# Fitting a Minibinder to a Recombinase Catalytic Domain

Our target is a resolvase/invertase-type recombinase catalytic domain-containing protein, with the sequence: MTPREQTAAPVVLYVCADRAGRASSEATQRAEAEGQAFAQERGLTITEVVTDTYGESDPVRRSGWRRVRQLAQTGDVTAVLVRWPSVIAPECASDLRHREAAWLRDHGVRVQYTWAPLSSKSSEAG

Our starting design is a 76-residue minibinder: SFLLIFLLYALEMAEKNKPESSGELEHVLMDALQEAVKKYGIKNPEEMAEKVRKIIKNYGLKAYEKIKELAEKEAQ

A model of the two together, with the target as the first chain:
């Protein structure tokens, strides 16, 4: 048995649920709780929680999402956990969301949705 | 109906949060959907989530007005 098979896979939890300039909301708290529950149920280790405020539709223009990309580039995580697709990019900018999922897959990182109705369907990204 | 319950929560949350972009509105609507699922055990949350995404795609920030129209029709 290799040591990696005996340890939880490292993942990053990405949260983007609050408008800039506001205190953390119940929406942020729920997103974090769902992500922690998802990881626990699947034996994943959340090594970093990364937070952005929403308003910028292009993920690469958000500092938190750039951190997610950096983690992918260095091989530090195997997946990014997000609550649902609009956390990455709103539906009106869905091409940007697909671009990021493909980029992450090219770096060995899956997008996984932590909201229970979506969680079984995230494996087809990228 | 579960649809009416969701639409009423969505309208309440949009009025409270006063989203300034379609992306902000979408965040608000998805959170409202999760609250409705949790509180009332809605059996088709994926279908409702797809409806939210389609309304946002088609109407952008004006999705609030469309949701209000849908709620009024559902209440009849």
């Amino acid at each position: 048995m290799t040591p990696r098979e005996q340890t939880a896979a490292p993942v990053v939890l990405y949260v983007c649920a609050d408008r800039a300039g506001r205190a953390s909301s119940e929406a942020t708290q729920r997103a974090e709780a769902e992500g922690q529950a998802f990881a626990q149920e699947r034996g994943l280790t959340i090594t970093e929680v990364v937070t952005d405020t929403y308003g910028e539709s292009d993920p690469v223009r958000r500092s938190g999402w750039r951190r997610v990309r950096q983690l992918a580039q260095t091989g530090d995580v195997t997946a990014v956990l997000v609550r649902w697709p609009s956390v990455i990019a709103p539906e009106c900018a869905s091409d940007l969301r697909h671009r990021e999922a493909a980029w992450l897959r090219d770096h060995g990182v899956r997008v996984q949705y932590t909201w229970a109705p979506l969680s079984s369907k995230s494996s087809e990204a990228g | 109906s579960f649809l009416l319950i969701f639409l009423l929560y969505a309208l309440e949350m949009a009025e409270k949060n006063k989203p300034e972009s379609s992306g902000e509105l979408e965040h608000v609507l998805m959170d409202a959907l999760q609250e409705a699922v949790k509180k009332y055990g809605i059996k088709n949350p994926e279908e409702m989530a797809e409806k939210v995404r389609k309304i946002i795609k088609n109407y952008g920030l004006k999705a609030y007005e469309k949701i209000k129209e849908l709620a009024e029709k559902e209440a009849q």

Let's begin at the site. The binder's second helix lies across target Y54, W84 and W115, forming salt bridges with target R19, R30 and R83. Its third helix meets target E91, W115, P117 and K121. Every structure and outcome here is a computed prediction, and nothing has been measured in an assay. Each variant is made from the running best, initially the starting design.

## The helices facing Y54 and W115

In the H27→D variant, predicted recognition of the target is poorer than in the running best. Binder H27, on the second helix, rests against target Y54 and V87 and hydrogen-bonds to the C16 backbone. The variant cannot be placed reliably, so we can only infer that a negative charge suits these uncharged neighbours poorly.

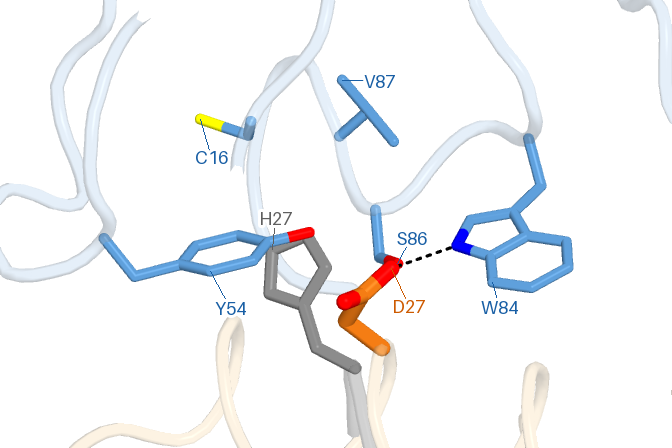
H27→D near target C16, Y54 and V87, with the old side chain gray, the new one orange and target residues blue. Only one of the repeated predictions is pictured each time, with dashes for its possible hydrogen bonds; the discussion ignores those that don't recur across predictions.

When E26→Q is introduced into the running best, predicted binding declines. Binder E26 touches target S86 and hydrogen-bonds to the E91 backbone, despite that residue's like charge. Neutralizing it leaves the binder's position uncertain, so perhaps the carboxylate's hydrogen bond outweighs the repulsion.

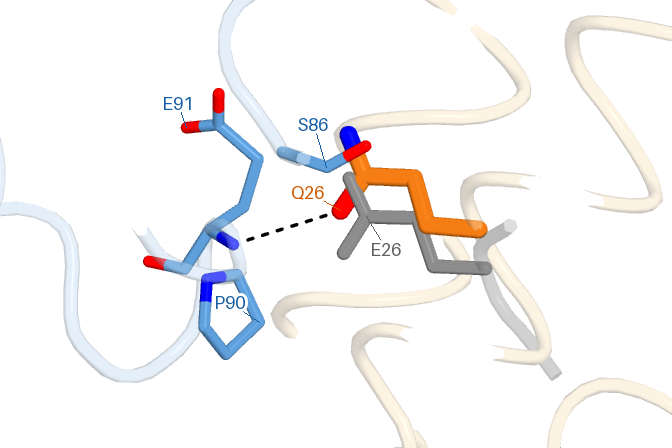
E26→Q beside target S86, P90 and E91.

Set against the running best, Q34→W is predicted to be about equivalent, and we keep glutamine. Binder Q34 hydrogen-bonds to target E34 and W115 and contacts W84. Tryptophan retains the E34 bond and lies against W115 and P117, while binder P45 loses touch with target W115. Gains and losses may cancel.

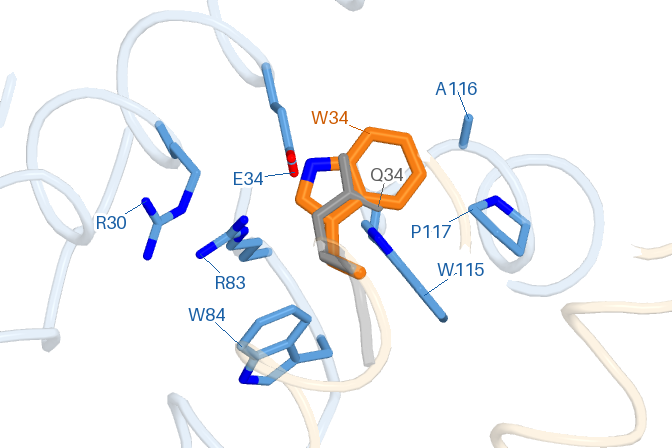
Q34→W among target E34, W84, W115 and P117.

In the E46→D variant, modelled recognition is poorer. On the third helix, binder E46 leans on target P117 and forms a salt bridge with K121. Aspartate keeps the charge but may be too short for this surface, although we have no dependable arrangement to inspect.

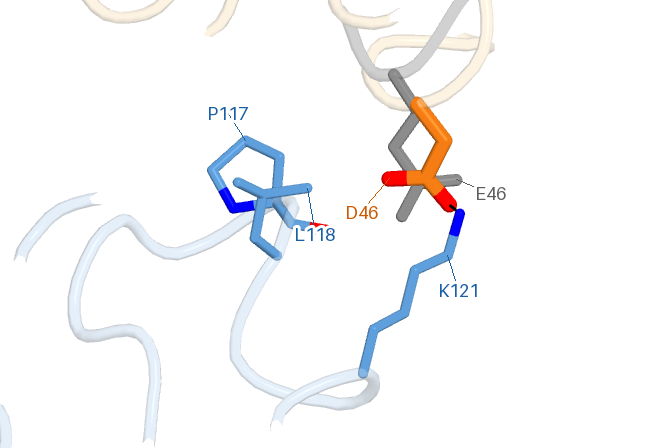
E46→D near target P117, L118 and K121.

When P45→I is introduced, computed binding declines. Binder P45 sits against target W115 and P117 near the start of the third helix. With isoleucine the complex is uncertain. Proline's compact, rigid ring may help both the fit and the helix.

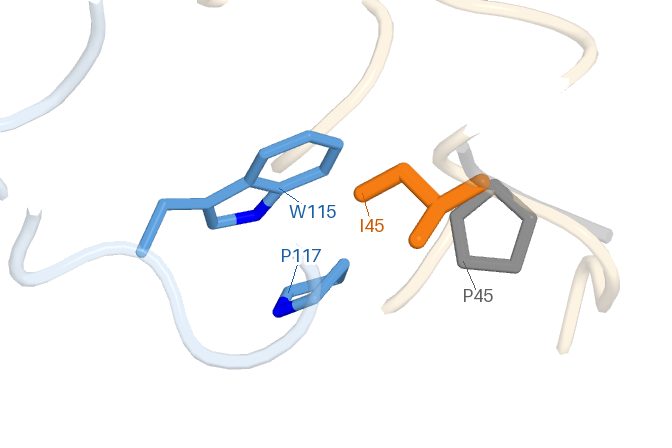
P45→I laid onto the earlier design's pose, with target W115 and P117.

Compared with the running best, N17→R is predicted to be worse. Binder N17, on the first helix, only grazes target R19 and R22. Another arginine could be repelled there, but the variant has no trustworthy placement to confirm this.

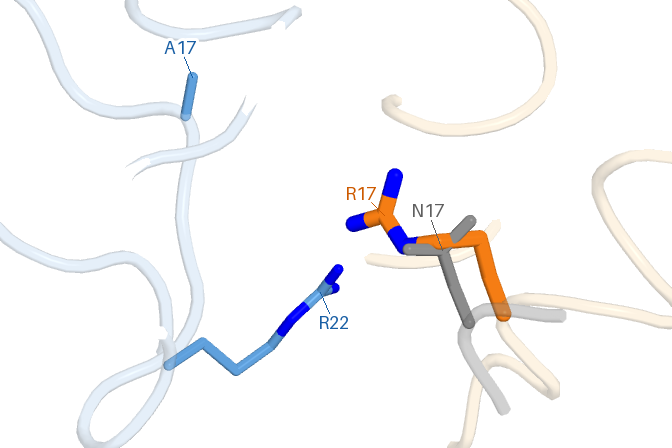
N17→R near target A17 and R22.

In the M30→E variant, expected recognition is poorer. Binder M30 nestles against target W84 and W115, whereas glutamate yields no convincing complex. Burying a carboxylate against these aromatic rings is probably costly.

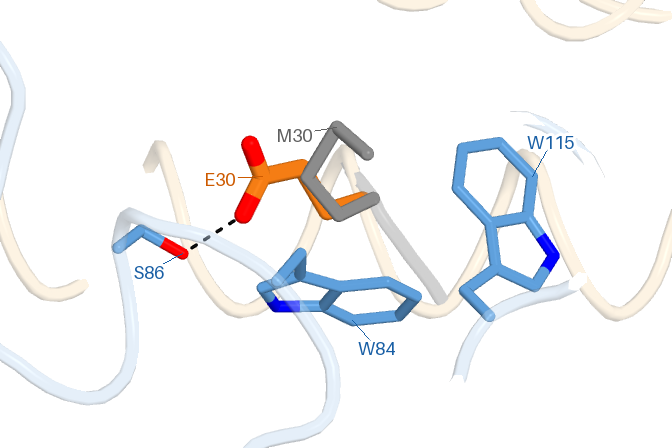
M30→E beside target W84, S86 and W115.

## The stretch from W84 to E91

When G23→W is introduced, predicted binding improves, and this becomes the running best. Binder G23, early in the second helix, merely brushes target P90. Tryptophan reaches target C16, Y54, R62 and P90 and hydrogen-bonds to the S86 backbone. Its broad ring appears to fill vacant space while offering a donor to the backbone. Nearby, binder H27 gains a hydrogen bond to target Y54 and contact with S86, though binder Q34 lets go of target W84.

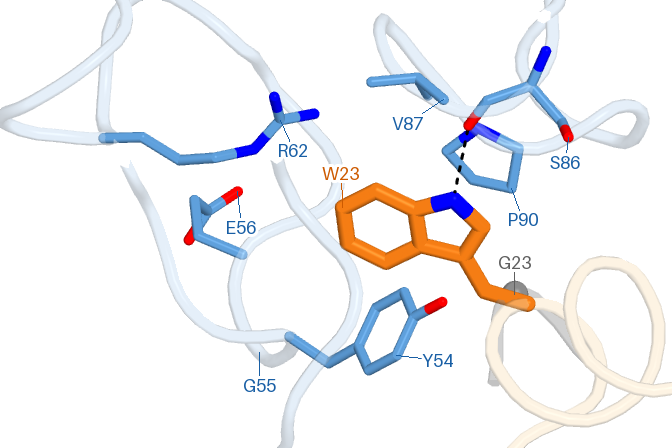
G23→W among target Y54, R62, S86 and P90.

Against this new running best, M30→Q is predicted to be roughly equivalent, so methionine stays. Glutamine keeps contact with target W84, loses W115 and adds a hydrogen bond to S86. Binder W23 also picks up target G55 and S57. These additions may compensate for the lost packing.

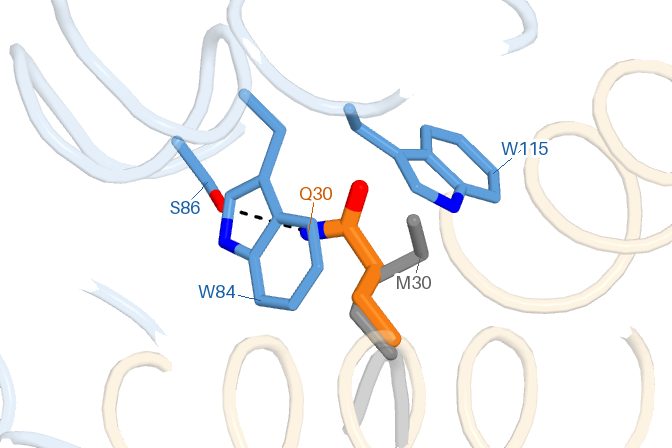
M30→Q with target W84, S86 and W115.

In the R53→Q variant, modelled recognition is about equal to that of the running best, which we retain. Binder R53, on the third helix, touches target E91 and now forms a salt bridge with it. Glutamine preserves only the touch, suggesting that the charge pair adds little.

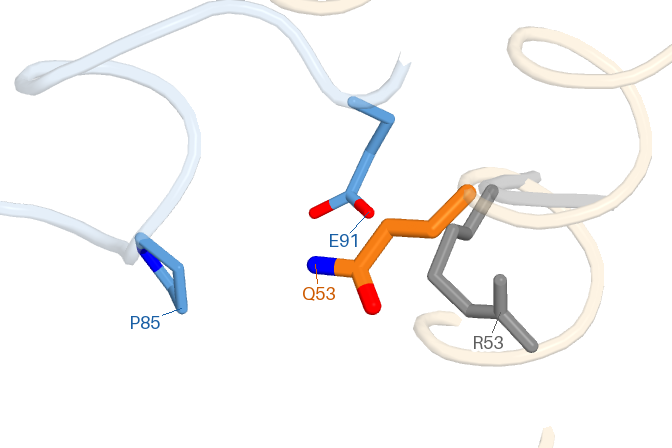
R53→Q near target P85 and E91.

When W23→L is introduced, predicted binding declines steeply. Leucine is hydrophobic too, but it lacks both the wide ring that spans target C16, Y54, R62 and P90 and a side-chain donor for the S86 backbone. The binder can no longer be positioned with confidence, and we cannot tell which loss matters more.

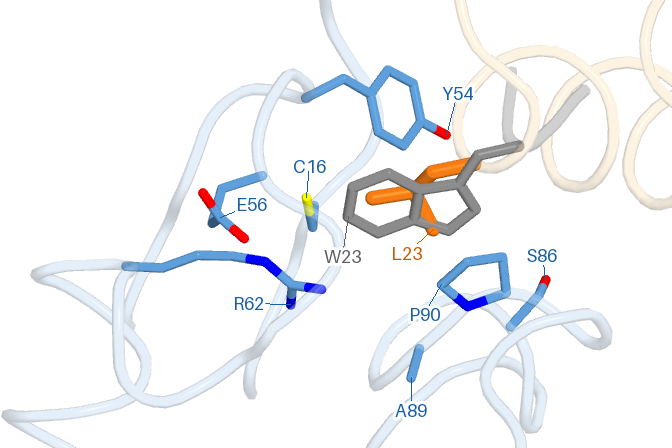
W23→L among target C16, Y54, R62, S86 and P90.

## From the rims to the centre of the site

Measured only against the running best in computation, P19→A is about equivalent and is not carried forward. Binder P19 lies in a loop, just skimming target R19, and alanine makes no lasting contact. This side chain seems to contribute little to the interface.

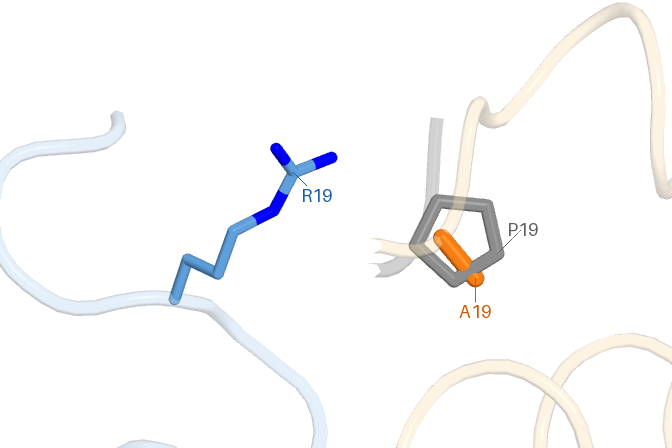
P19→A near target R19.

In the E46→Y variant, predicted recognition is about unchanged, so glutamate stays. In the current running best, binder E46 rests on target P117 without its earlier salt bridge. Tyrosine rests on target L118 instead. Reaching this surface may matter more than carrying a charge.

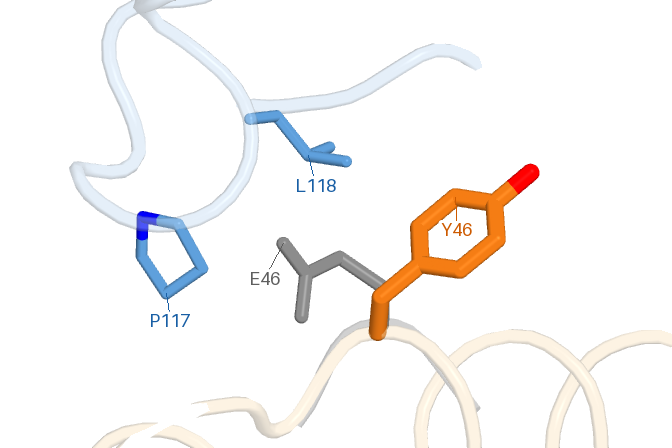
E46→Y beside target P117 and L118.

When H27→N is introduced, predicted binding improves greatly, giving us a new running best. Histidine by now hydrogen-bonds to target Y54 and to both the side chain and backbone of S86. Asparagine keeps those bonds, gives up contact with target V87 and adds a hydrogen bond to W84. Binder E26, D31 and E35 also settle against target E91, W84 and R30, respectively. A small neutral amide, able to donate and accept, plausibly fits these polar groups better than a ring. Recall that aspartate, similar in size but charged and unable to donate, fared poorly, although that was before W23 was present.

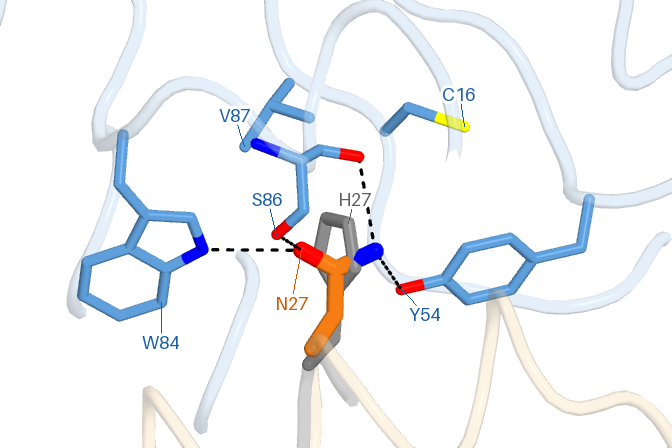
H27→N among target Y54, W84, S86 and V87.

Relative to this running best, M13→K is predicted to be worse. Binder M13, on the first helix, scarcely meets target R30, and lysine brings a like charge close to it. Repulsion may shift the binder, since its K16 loses a salt bridge to target E26, its Q34 loses the hydrogen bond to target W115, and its A49 leaves that same ring.

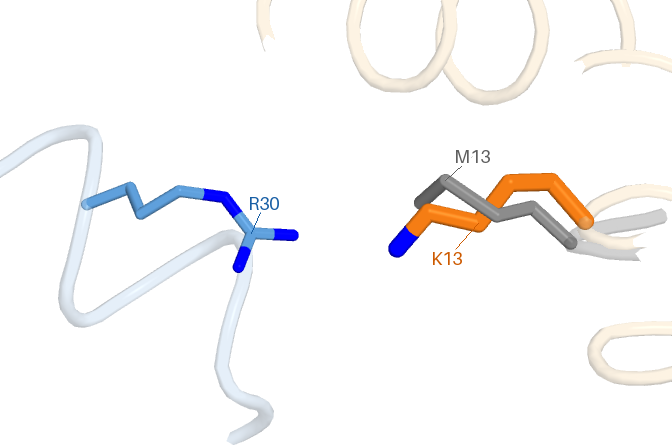
M13→K near target R30.

## Around W115 and E91

In the M30→Q variant, now made alongside N27, computed recognition is poorer than in the running best. Glutamine touches target W84 and W115 as methionine does, but lacks the S86 hydrogen bond we saw earlier. Its polar end may therefore go uncompensated. The same replacement can fare differently once its neighbours change.

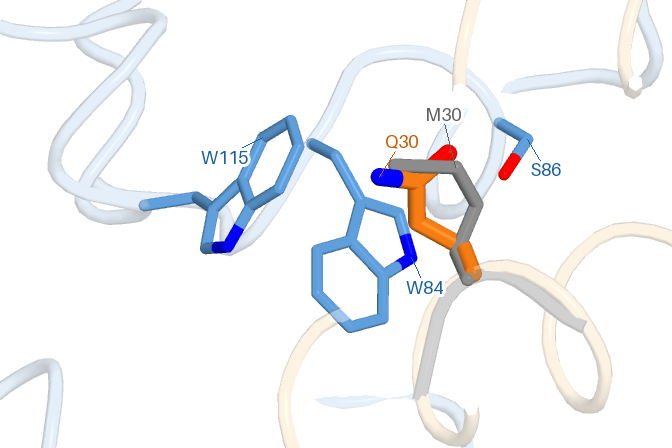
M30→Q beside target W84, S86 and W115.

When R53→K is introduced, expected binding holds steady, and we keep arginine. Both side chains lie against target E91, which again suggests a tolerant position.

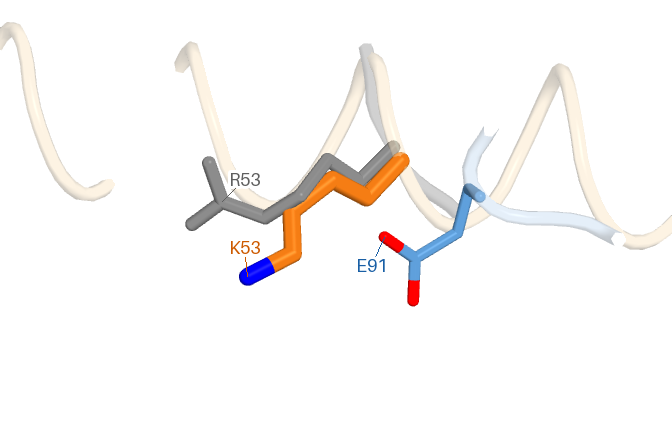
R53→K next to target E91.

Set beside the running best, L33→F is predicted to be worse. Both residues contact target W115 from the second helix. With phenylalanine, however, binder Q34 trades its hydrogen bond to target W115 for one to R83, and binder P45 loses W115. Binder R53 also leaves target E91 and comes near the like-charged R97. The larger ring probably disturbs the surrounding fit.

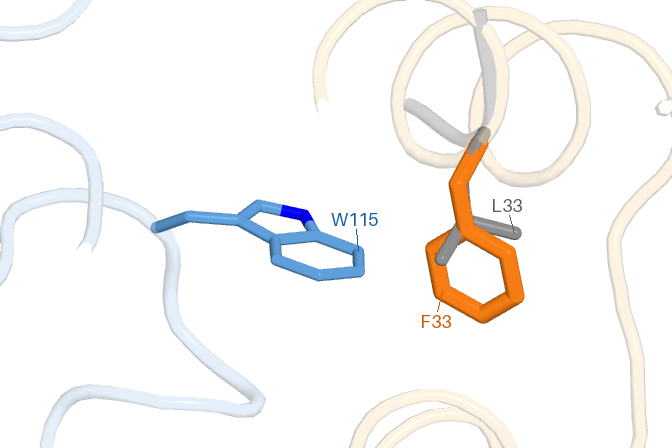
L33→F against target W115.

In the Q34→L variant, predicted recognition is far poorer. Glutamine touches target W115 and hydrogen-bonds to it, while leucine touches target W84 and W115 without any such bond. Since the tolerated tryptophan still bonded to target E34, we can infer that this position needs some hydrogen-bonding ability.

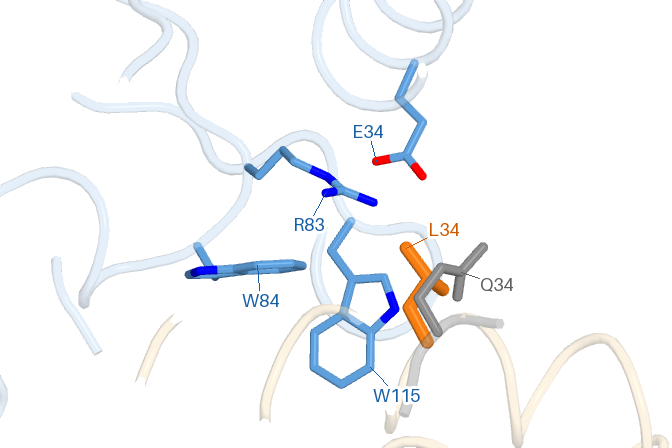
Q34→L among target E34, R83, W84 and W115.

## The interface as a whole

The best design overall carries G23→W/H27→N and is predicted to bind far better than the start. Here is its sequence: SFLLIFLLYALEMAEKNKPESSWELENVLMDALQEAVKKYGIKNPEEMAEKVRKIIKNYGLKAYEKIKELAEKEAQ

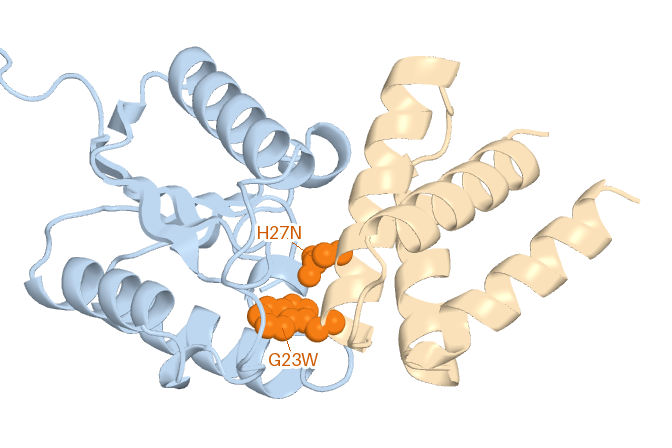
The final complex, with the target pale blue, the binder pale orange and the G23→W/H27→N side chains as orange spheres.

So what does this target want from a binder? The predictions favor an interface carried by the second helix. At binder position 23 they favor tryptophan, which spans target Y54 and P90 and bonds to the S86 backbone. At 27 they favor a small neutral amide linking target Y54, W84 and S86. Against target W115, they favor methionine at 30, leucine at 33 and a hydrogen-bonding side chain at 34. Binder E26 and P45 are worth keeping, whereas 19 and 53 look more forgiving, as does 46 if its side chain is long enough.

The predictions argue against acidic residues at binder positions 27 and 30, and against positive charges at 13 and 17, near target arginines. They also warn against shrinking 23, enlarging 33 or making 34 purely hydrocarbon.